The target is a DUF5615 family PIN-like protein from Hyphomicrobiales.

Target sequence, possibly one domain of the protein: MRVLVDAQLPPRLAHRLKELGHDATHVFEPGLATAKDDVIWEQALVRRAALITKDRDFVTLRVAKQSGPQIIWLRLGNCDTNSLIDRITGSLDLVIAAVDRGEGVIEVIPQ

Starting nanobody, numbered sequentially along the chain: EVQLVESGGGLVQAGGSLRLSCVASGIIIYYHTMAWYRQPPGNERDWVATINRYIITSADSVKGRFTVSRDNAKNTLYLQMNSLEPEDTATYYCWDENTKIWGQGTLVTVSS

In silico complex, binder last:
Amino acid sequence: MRVLVDAQLPPRLAHRLKELGHDATHVFEPGLATAKDDVIWEQALVRRAALITKDRDFVTLRVAKQSGPQIIWLRLGNCDTNSLIDRITGSLDLVIAAVDRGEGVIEVIPQ
Amino acid sequence: EVQLVESGGGLVQAGGSLRLSCVASGIIIYYHTMAWYRQPPGNERDWVATINRYIITSADSVKGRFTVSRDNAKNTLYLQMNSLEPEDTATYYCWDENTKIWGQGTLVTVSS
């Protein structure tokens, strides 16, 4: 799975996904940590990557356009880095299957 | 024996809303990947939305209008359908991915 991890999420998430064999890039790595949402959106498209984000604004835009990068939307609230990584890794097989089917928005929900 | 029983279908005018229910027995839906599908008249069955304990996903054509949810205490899956269009006319089916069991379906007709 190829993913771009948004600035609001910890770089450790991208590292963990790389350890699991995925093509994961945190926006900090190409120097985009302060980039505006439209730049992040375009980078996800150019890379053909799914965008992992907490930001509902990307979801709203995706729905309104009926096109754009696939969005993995984390609806987990405020939680520590370990809990966030555990929740995402626990859901990962289902998230990958949804990305492979071409689903536009995948909501990762709390337990 | 696994059973899925849909209800809540009917005739509604365009722009209206309906809530479909799927009552499950023989499984605990919290532990399963549950989905809604629909079959428009004369067409194949199309995926609508999926829910399990980790994720929710839905087809782009219904995103923002349809919401899948569940009530674990009632072992019931829901599909809230808003801003209905004539193109949403179909028989709606509940599906359990884990057991490969379909419900009987409930007919939704959206008139202009």

Every structure and outcome described here is a computed prediction, and none is an experimental measurement.

The first candidate changes tyrosine 54 to leucine in the binder's CDR2, and predicted binding deteriorates sharply. In the starting design, Tyr54 lies against Arg87, Gly90, Ser91 and Leu94 on a target helix, while its backbone hydrogen-bonds to that of target Ile109. The leucine variant cannot be placed reliably, which suggests that the broad aromatic ring helps to seat the loop. The starting design remains the template, the best design yet found and the basis for the next candidate.

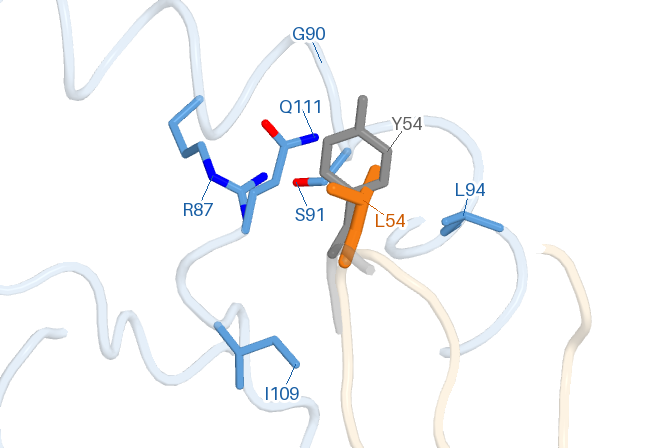
Tyrosine 54 to leucine, with the old side chain gray, the new one orange, and target residues including Arg87, Ser91 and Leu94 blue. The close-ups each come from a single predicted structure, whose polar contacts are dashed; the text counts only contacts that most of the models share.

There is reason to expect that changing threonine 57 to valine, also in CDR2, strengthens binding. Thr57 hydrogen-bonds to target Glu103 and rests against both it and Ile106. Valine gives up the hydrogen bond but keeps both neighbors. With nearly the same shape and a methyl in place of the hydroxyl, it probably suits the nonpolar Ile106 better. This candidate becomes the template.

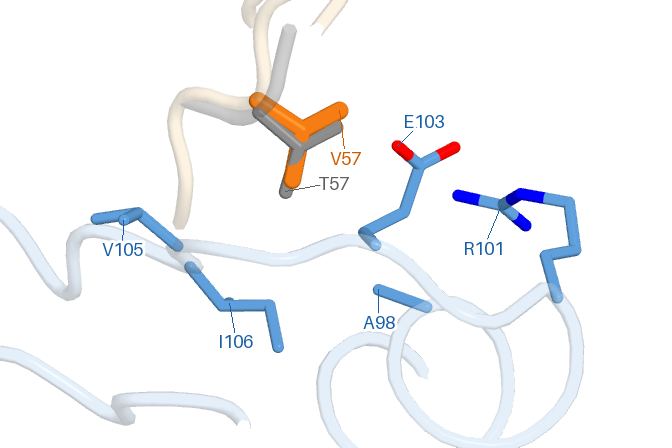
Threonine 57 to valine, near target Glu103 and Ile106.

On the Val57 template, changing tyrosine 54 to leucine brings a large predicted loss. Leucine retains target Ser91 and Leu94 and the backbone bond to Ile109, but no longer reaches Arg87 or Gly90. It seems too small to cover the stretch of helix spanned by the ring.

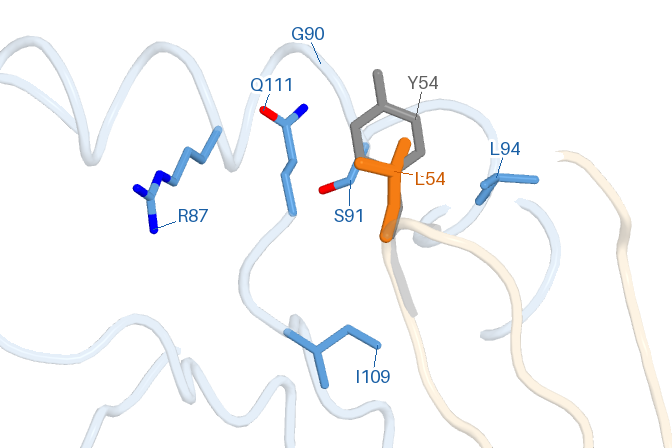
Tyrosine 54 to leucine, near target Arg87, Gly90, Ser91 and Leu94.

When serine 58 is changed to asparagine in CDR2, the modelled complex is weaker. Serine only grazes target Glu103. Asparagine also brushes Val105 and Glu107 without forming a hydrogen bond, and the binder's Tyr54 loses target Gly90. The larger side chain may disturb the loop while gaining no firm contact.

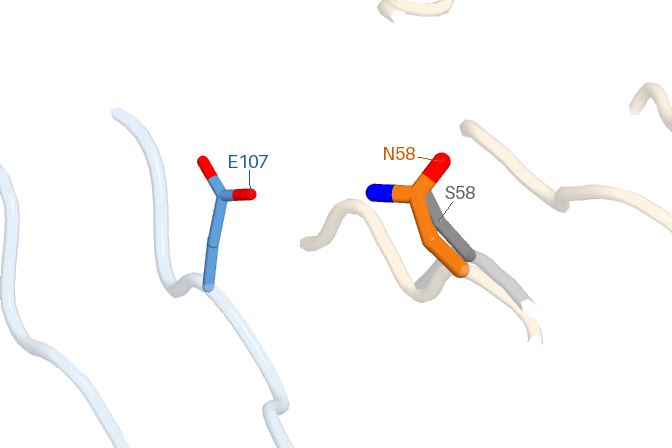
Serine 58 to asparagine, beside target Glu107.

With a change of isoleucine 55 to methionine, predicted binding falls far below the template's. Ile55, in CDR2, nestles among target Leu94, Ile106 and Val108, a hydrophobic patch between helix and strand. Methionine keeps Val108 but turns to Arg87 and Ser91 as the binder shifts. Framework Trp47 gains target Ala98 and Arg101, but the binder's Arg53 loses its backbone hydrogen bond to target Arg87, and Tyr54 loses part of its hold on the helix. A long, flexible chain apparently substitutes poorly for a compact, branched one.

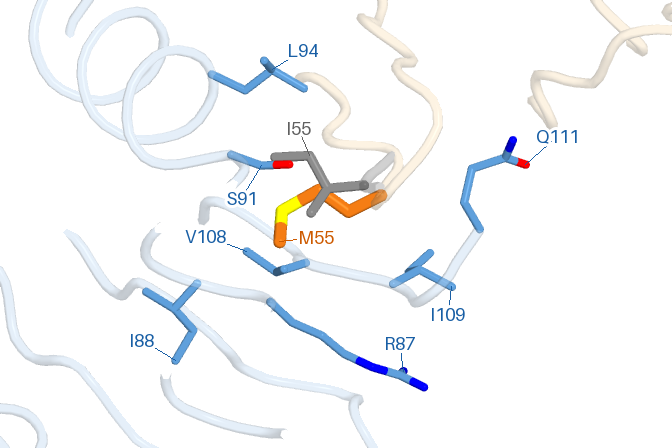
Isoleucine 55 to methionine, with the old binder laid onto the new pose, near target Arg87, Ser91 and Val108.

Changing serine 58 to alanine is expected to make binding neither stronger nor weaker. Both residues make only glancing contact with target Glu103, so the serine hydroxyl appears to contribute little. The template keeps serine.

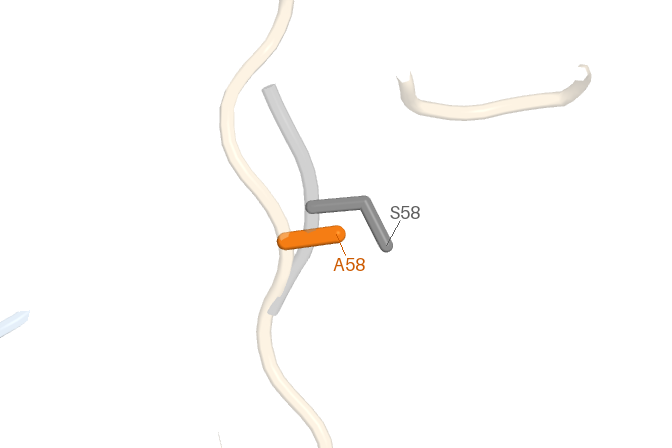
Serine 58 to alanine, with no target residue close enough to be drawn.

Three changes together, arginine 53 to glutamine, tyrosine 54 to valine and serine 58 to histidine, carry a large predicted loss. Gln53 lacks the backbone bond to target Arg87 and merely skims Ile109, Pro110 and Gln111. Val54 keeps its backbone bond to target Ile109 but touches only Ser91 on the helix. His58 makes no firm contact, and the binder's Ile55 loses target Val108. The reduced cover at position 54 echoes the leucine results, but no single change can be blamed.

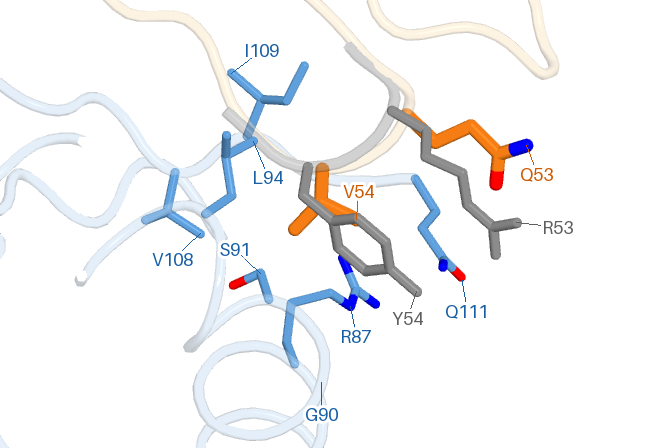
Tyrosine 54 to valine and arginine 53 to glutamine, near target Arg87, Ser91, Ile109 and Gln111.

When isoleucine 55 is changed to leucine, the predicted complex is much weaker. As with methionine, the binder shifts, and the side chain trades target Leu94 and Ile106 for Arg87 and Ser91 while keeping Val108. The binder's Arg53 and Tyr54 both lose target Arg87. Since leucine and isoleucine are isomers, the position of the branch probably matters more than hydrophobicity alone.

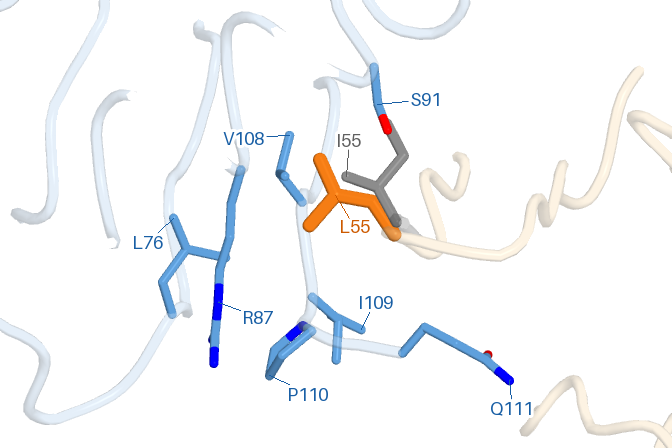
Isoleucine 55 to leucine, with the old binder laid onto the new pose, near target Arg87, Ser91 and Val108.

The candidate changing isoleucine 51 to phenylalanine, at the start of CDR2, shows poorer predicted binding than the template. The ring turns a marginal contact with target Ile109 into a close one, but the binder's Tyr54 loses target Gly90. The added bulk may improve one contact at the expense of the loop's overall fit.

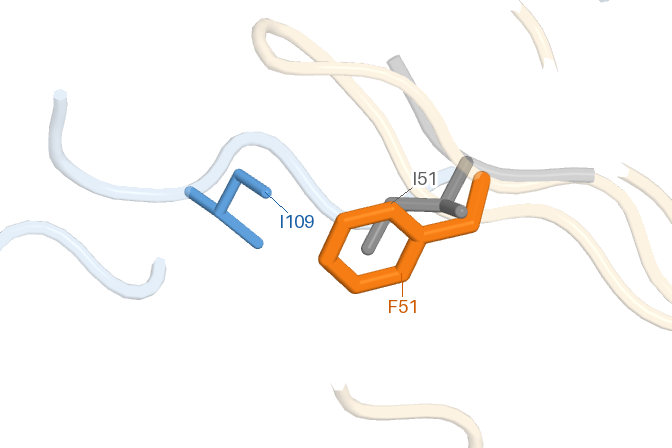
Isoleucine 51 to phenylalanine, beside target Ile109.

Changing serine 58 to leucine can be expected to weaken binding greatly. Leucine only brushes target Glu103 and Glu107, acidic neighbors with little to offer a hydrocarbon. The binder's Val57 gains target Ala98, and framework Asp60 bonds to the backbone of target Gly104. However, Asp60 also comes near the like charge of target Glu103, and Tyr54 loses target Leu94. That repulsion and the lost packing plausibly outweigh the gains.

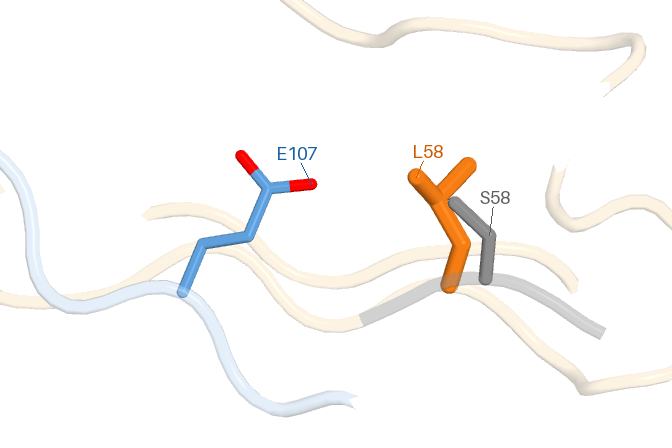
Serine 58 to leucine, beside target Glu107.

For isoleucine 55 to valine, the computed consequence is a loss, though milder than with methionine or leucine. Valine stays near target Leu94, Ile106 and Val108 but touches them only lightly. It preserves isoleucine's branch next to the backbone and, being one carbon smaller, seems to leave the patch underfilled.

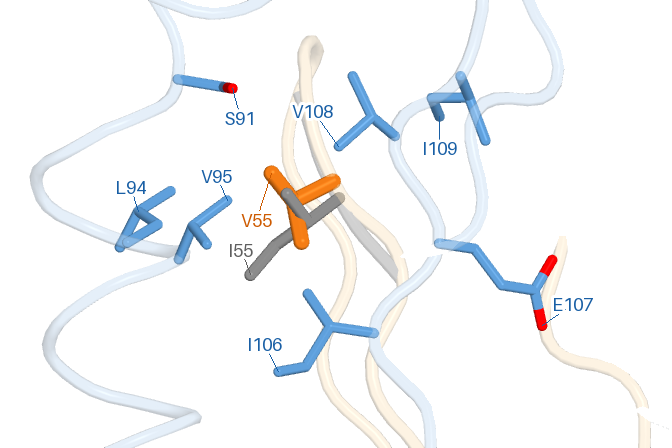
Isoleucine 55 to valine, near target Leu94, Ile106 and Val108.

When tyrosine 30 is changed to lysine in CDR1, the modelled complex is weaker. Tyr30 just reaches target Gln111, whereas lysine has no stable partner. The binder's Tyr54 gains target Gln111 but loses Leu94, and Arg53 loses its backbone bond to target Arg87. Tyr30 may support CDR2 indirectly, since its own contact hardly explains the result.

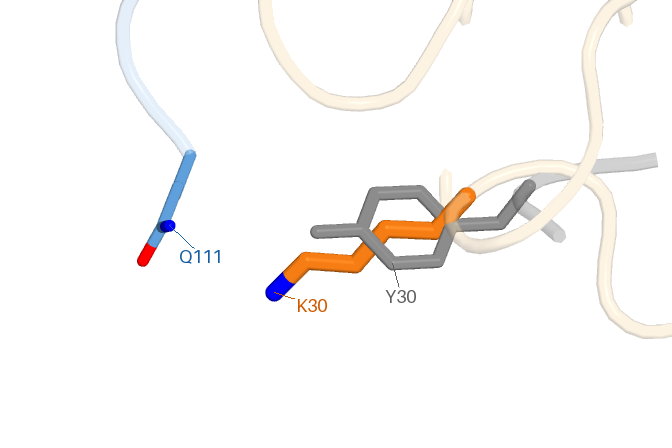
Tyrosine 30 to lysine, near target Gln111.

With serine 58 changed to threonine, predicted binding improves. Threonine adds only a faint contact with target Val105 to the one with Glu103, so the contacts say little about why. Unlike the other residues tried here, it branches next to the backbone, which may favor an extended chain alongside the target's strand. Thr58 joins Val57 in the template.

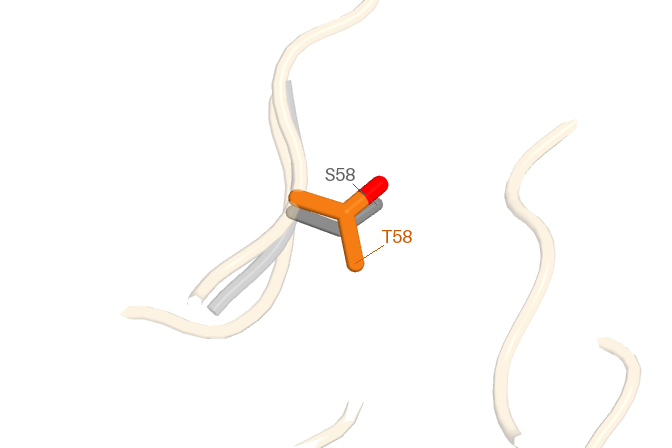
Serine 58 to threonine, with no target residue close enough to be drawn.

There is reason to expect that changing isoleucine 56 to threonine in CDR2 makes binding much weaker. Ile56 pairs its backbone with target Glu107 and lies against Glu107 and Ile109. Threonine pairs with Ile109 instead, two residues along the strand, and the binder shifts. Its Tyr37 and Trp47 reach target Arg101, but Tyr54 loses target Ser91 and Leu94, and Arg53 loses its bond to target Arg87. The rest of the loop seems ill suited to this alignment.

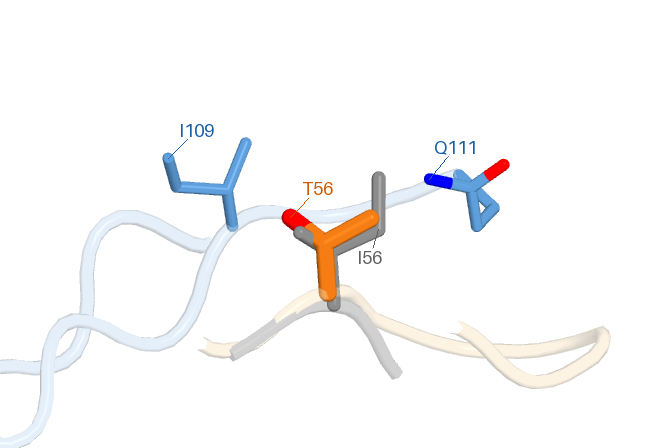
Isoleucine 56 to threonine, with the old binder laid onto the new pose, near target Ile109 and Gln111.

On the template carrying Val57 and Thr58, tyrosine 54 to leucine gives a predicted loss. Leucine again keeps target Ser91, Leu94 and the backbone bond to Ile109 while giving up Arg87 and Gly90. The binder's Arg53 also loses its bond to target Arg87. The penalty is smaller than before, but this alignment still appears to favor the ring.

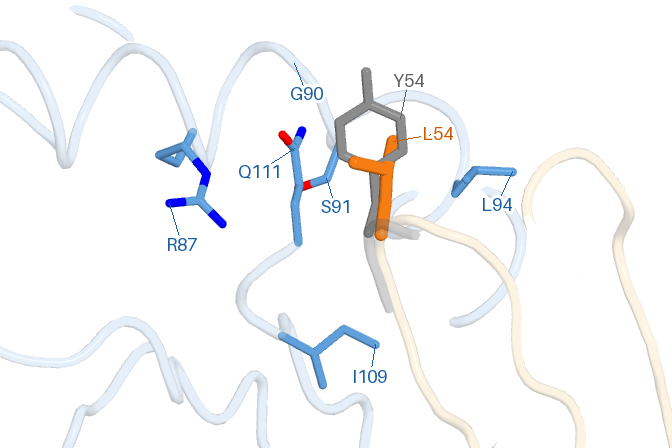
Tyrosine 54 to leucine, near target Arg87, Gly90, Leu94 and Ile109.

When tyrosine 54 to leucine, isoleucine 56 to threonine and threonine 58 to asparagine are introduced together, the predicted complex is much tighter. CDR2 slides two residues along the target's strand. Leu54 now pairs its backbone with target Gln111 and lies against Arg87, Gly90 and Ser91. Thr56 pairs with target Ile109 and hydrogen-bonds to Gln111. Asn58, in place of a threonine that scarcely met the target, pairs with target Glu107, packs against it and adds a further hydrogen bond to it. In the framework, Tyr37 bonds to target Arg101, and Trp47 gains target Ala98 and Arg101. These gains come at the cost of the bond from Arg53 to target Arg87 and the contacts of Ile55 and Val57 with target Ile106.

Each of these residues lowers predicted binding when introduced alone on an earlier template, so the benefit belongs to the combination. A plausible reading is that Thr56 encourages the new alignment, Asn58 takes over the vacated pairing with target Glu107, and Leu54 fits the helix from its new position. All three changes pass into the template.

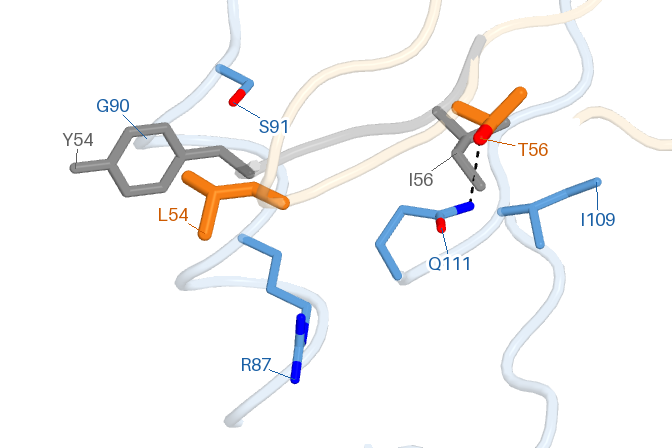
Tyrosine 54 to leucine and isoleucine 56 to threonine, with the old binder laid onto the new pose, near target Arg87, Ser91, Ile109 and Gln111.

For valine 57 to proline, predicted binding deteriorates severely. Val57 now rests on target Leu94, between the strand-pairing binder residues 56 and 58, and the proline variant has no dependable placement. Proline lacks a backbone NH and restricts the chain's angles, so it probably distorts this extended segment.

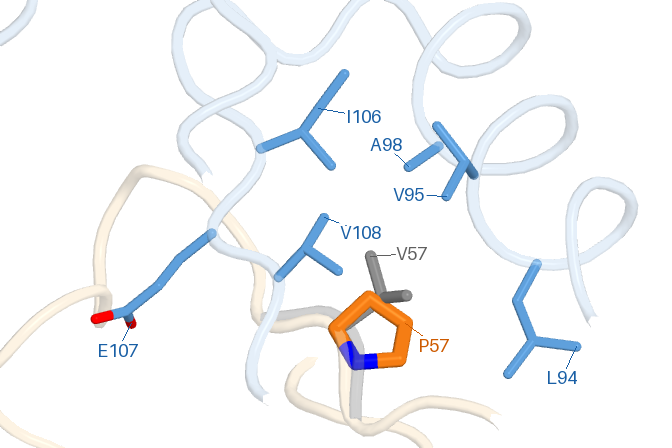
Valine 57 to proline, with the variant laid onto the earlier design's pose, near target Leu94, Ile106 and Val108.

Changing valine 57 to phenylalanine is expected to make binding far weaker. The binding mode again becomes uncertain, leaving no new contacts to interpret. The space that valine occupies beside target Leu94 is probably too small for an aromatic ring.

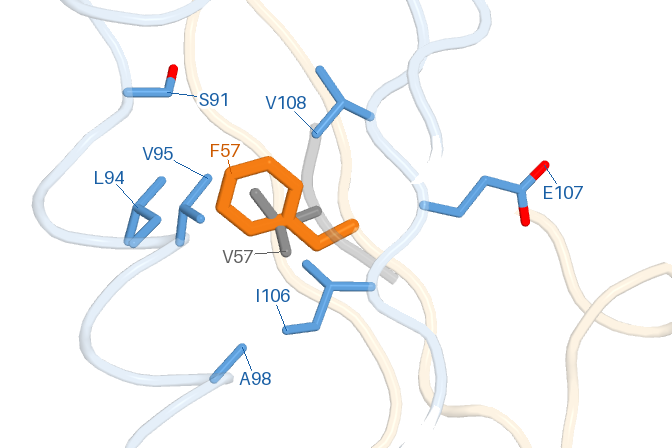
Valine 57 to phenylalanine, near target Leu94, Ala98 and Ile106.

Arginine 53 to isoleucine makes essentially no difference to the modelled complex. In the shifted pose, either residue only skirts target Arg87 and Gln111, so the arginine's charge seems dispensable. The template keeps Arg53.

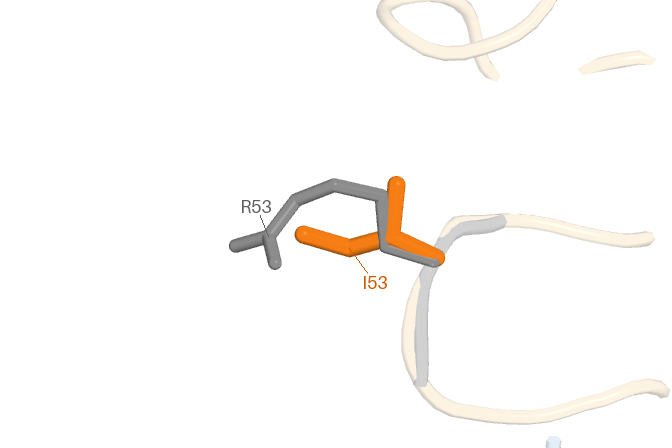
Arginine 53 to isoleucine, with no target residue close enough to be drawn.

The best design overall carries tyrosine 54 to leucine, isoleucine 56 to threonine, threonine 57 to valine and serine 58 to asparagine. Its interface is modelled with confidence, and its predicted binding far exceeds that of the starting design.

Final sequence: EVQLVESGGGLVQAGGSLRLSCVASGIIIYYHTMAWYRQPPGNERDWVATINRLITVNADSVKGRFTVSRDNAKNTLYLQMNSLEPEDTATYYCWDENTKIWGQGTLVTVSS

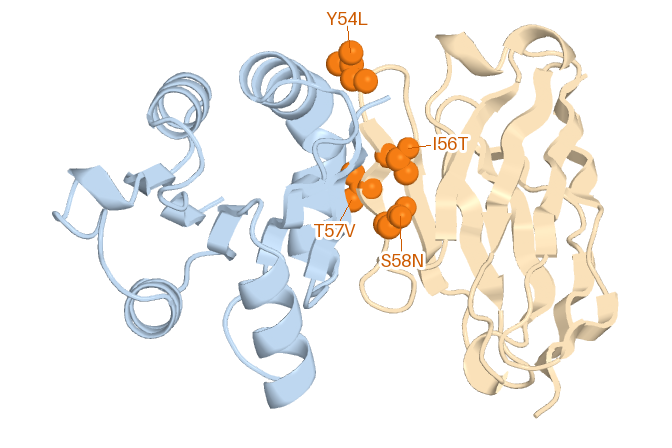
The whole final complex, with the target pale blue, the binder pale orange and the side chains that differ from the start shown as orange spheres.

The predictions favor a binder that runs an extended CDR2 along the target's strand, pairing the backbones of binder residues 54, 56 and 58 with target Gln111, Ile109 and Glu107. Framework Asp60 continues the pairing at target Val105. In this alignment, the favored set is leucine at 54 against the helix, with small hydrogen-bonding residues, threonine and asparagine, at 56 and 58. Between them, compact, branched hydrophobic side chains suit the face around target Leu94: isoleucine at 55, which also reaches Val108, and valine at 57. Framework Tyr37 and Trp47 extend the interface to target Arg101, while position 53 accepts either a charged or a nonpolar residue.

The predictions disfavor proline or a bulky ring at 57. In the original alignment, they also disfavor methionine, leucine or valine at 55, leucine at 58, phenylalanine at 51 and lysine at 30. Above all, they favor treating positions 54, 56 and 58 as a unit, since tyrosine, isoleucine and threonine suit the original alignment, and their replacements are predicted to help as a set but not singly.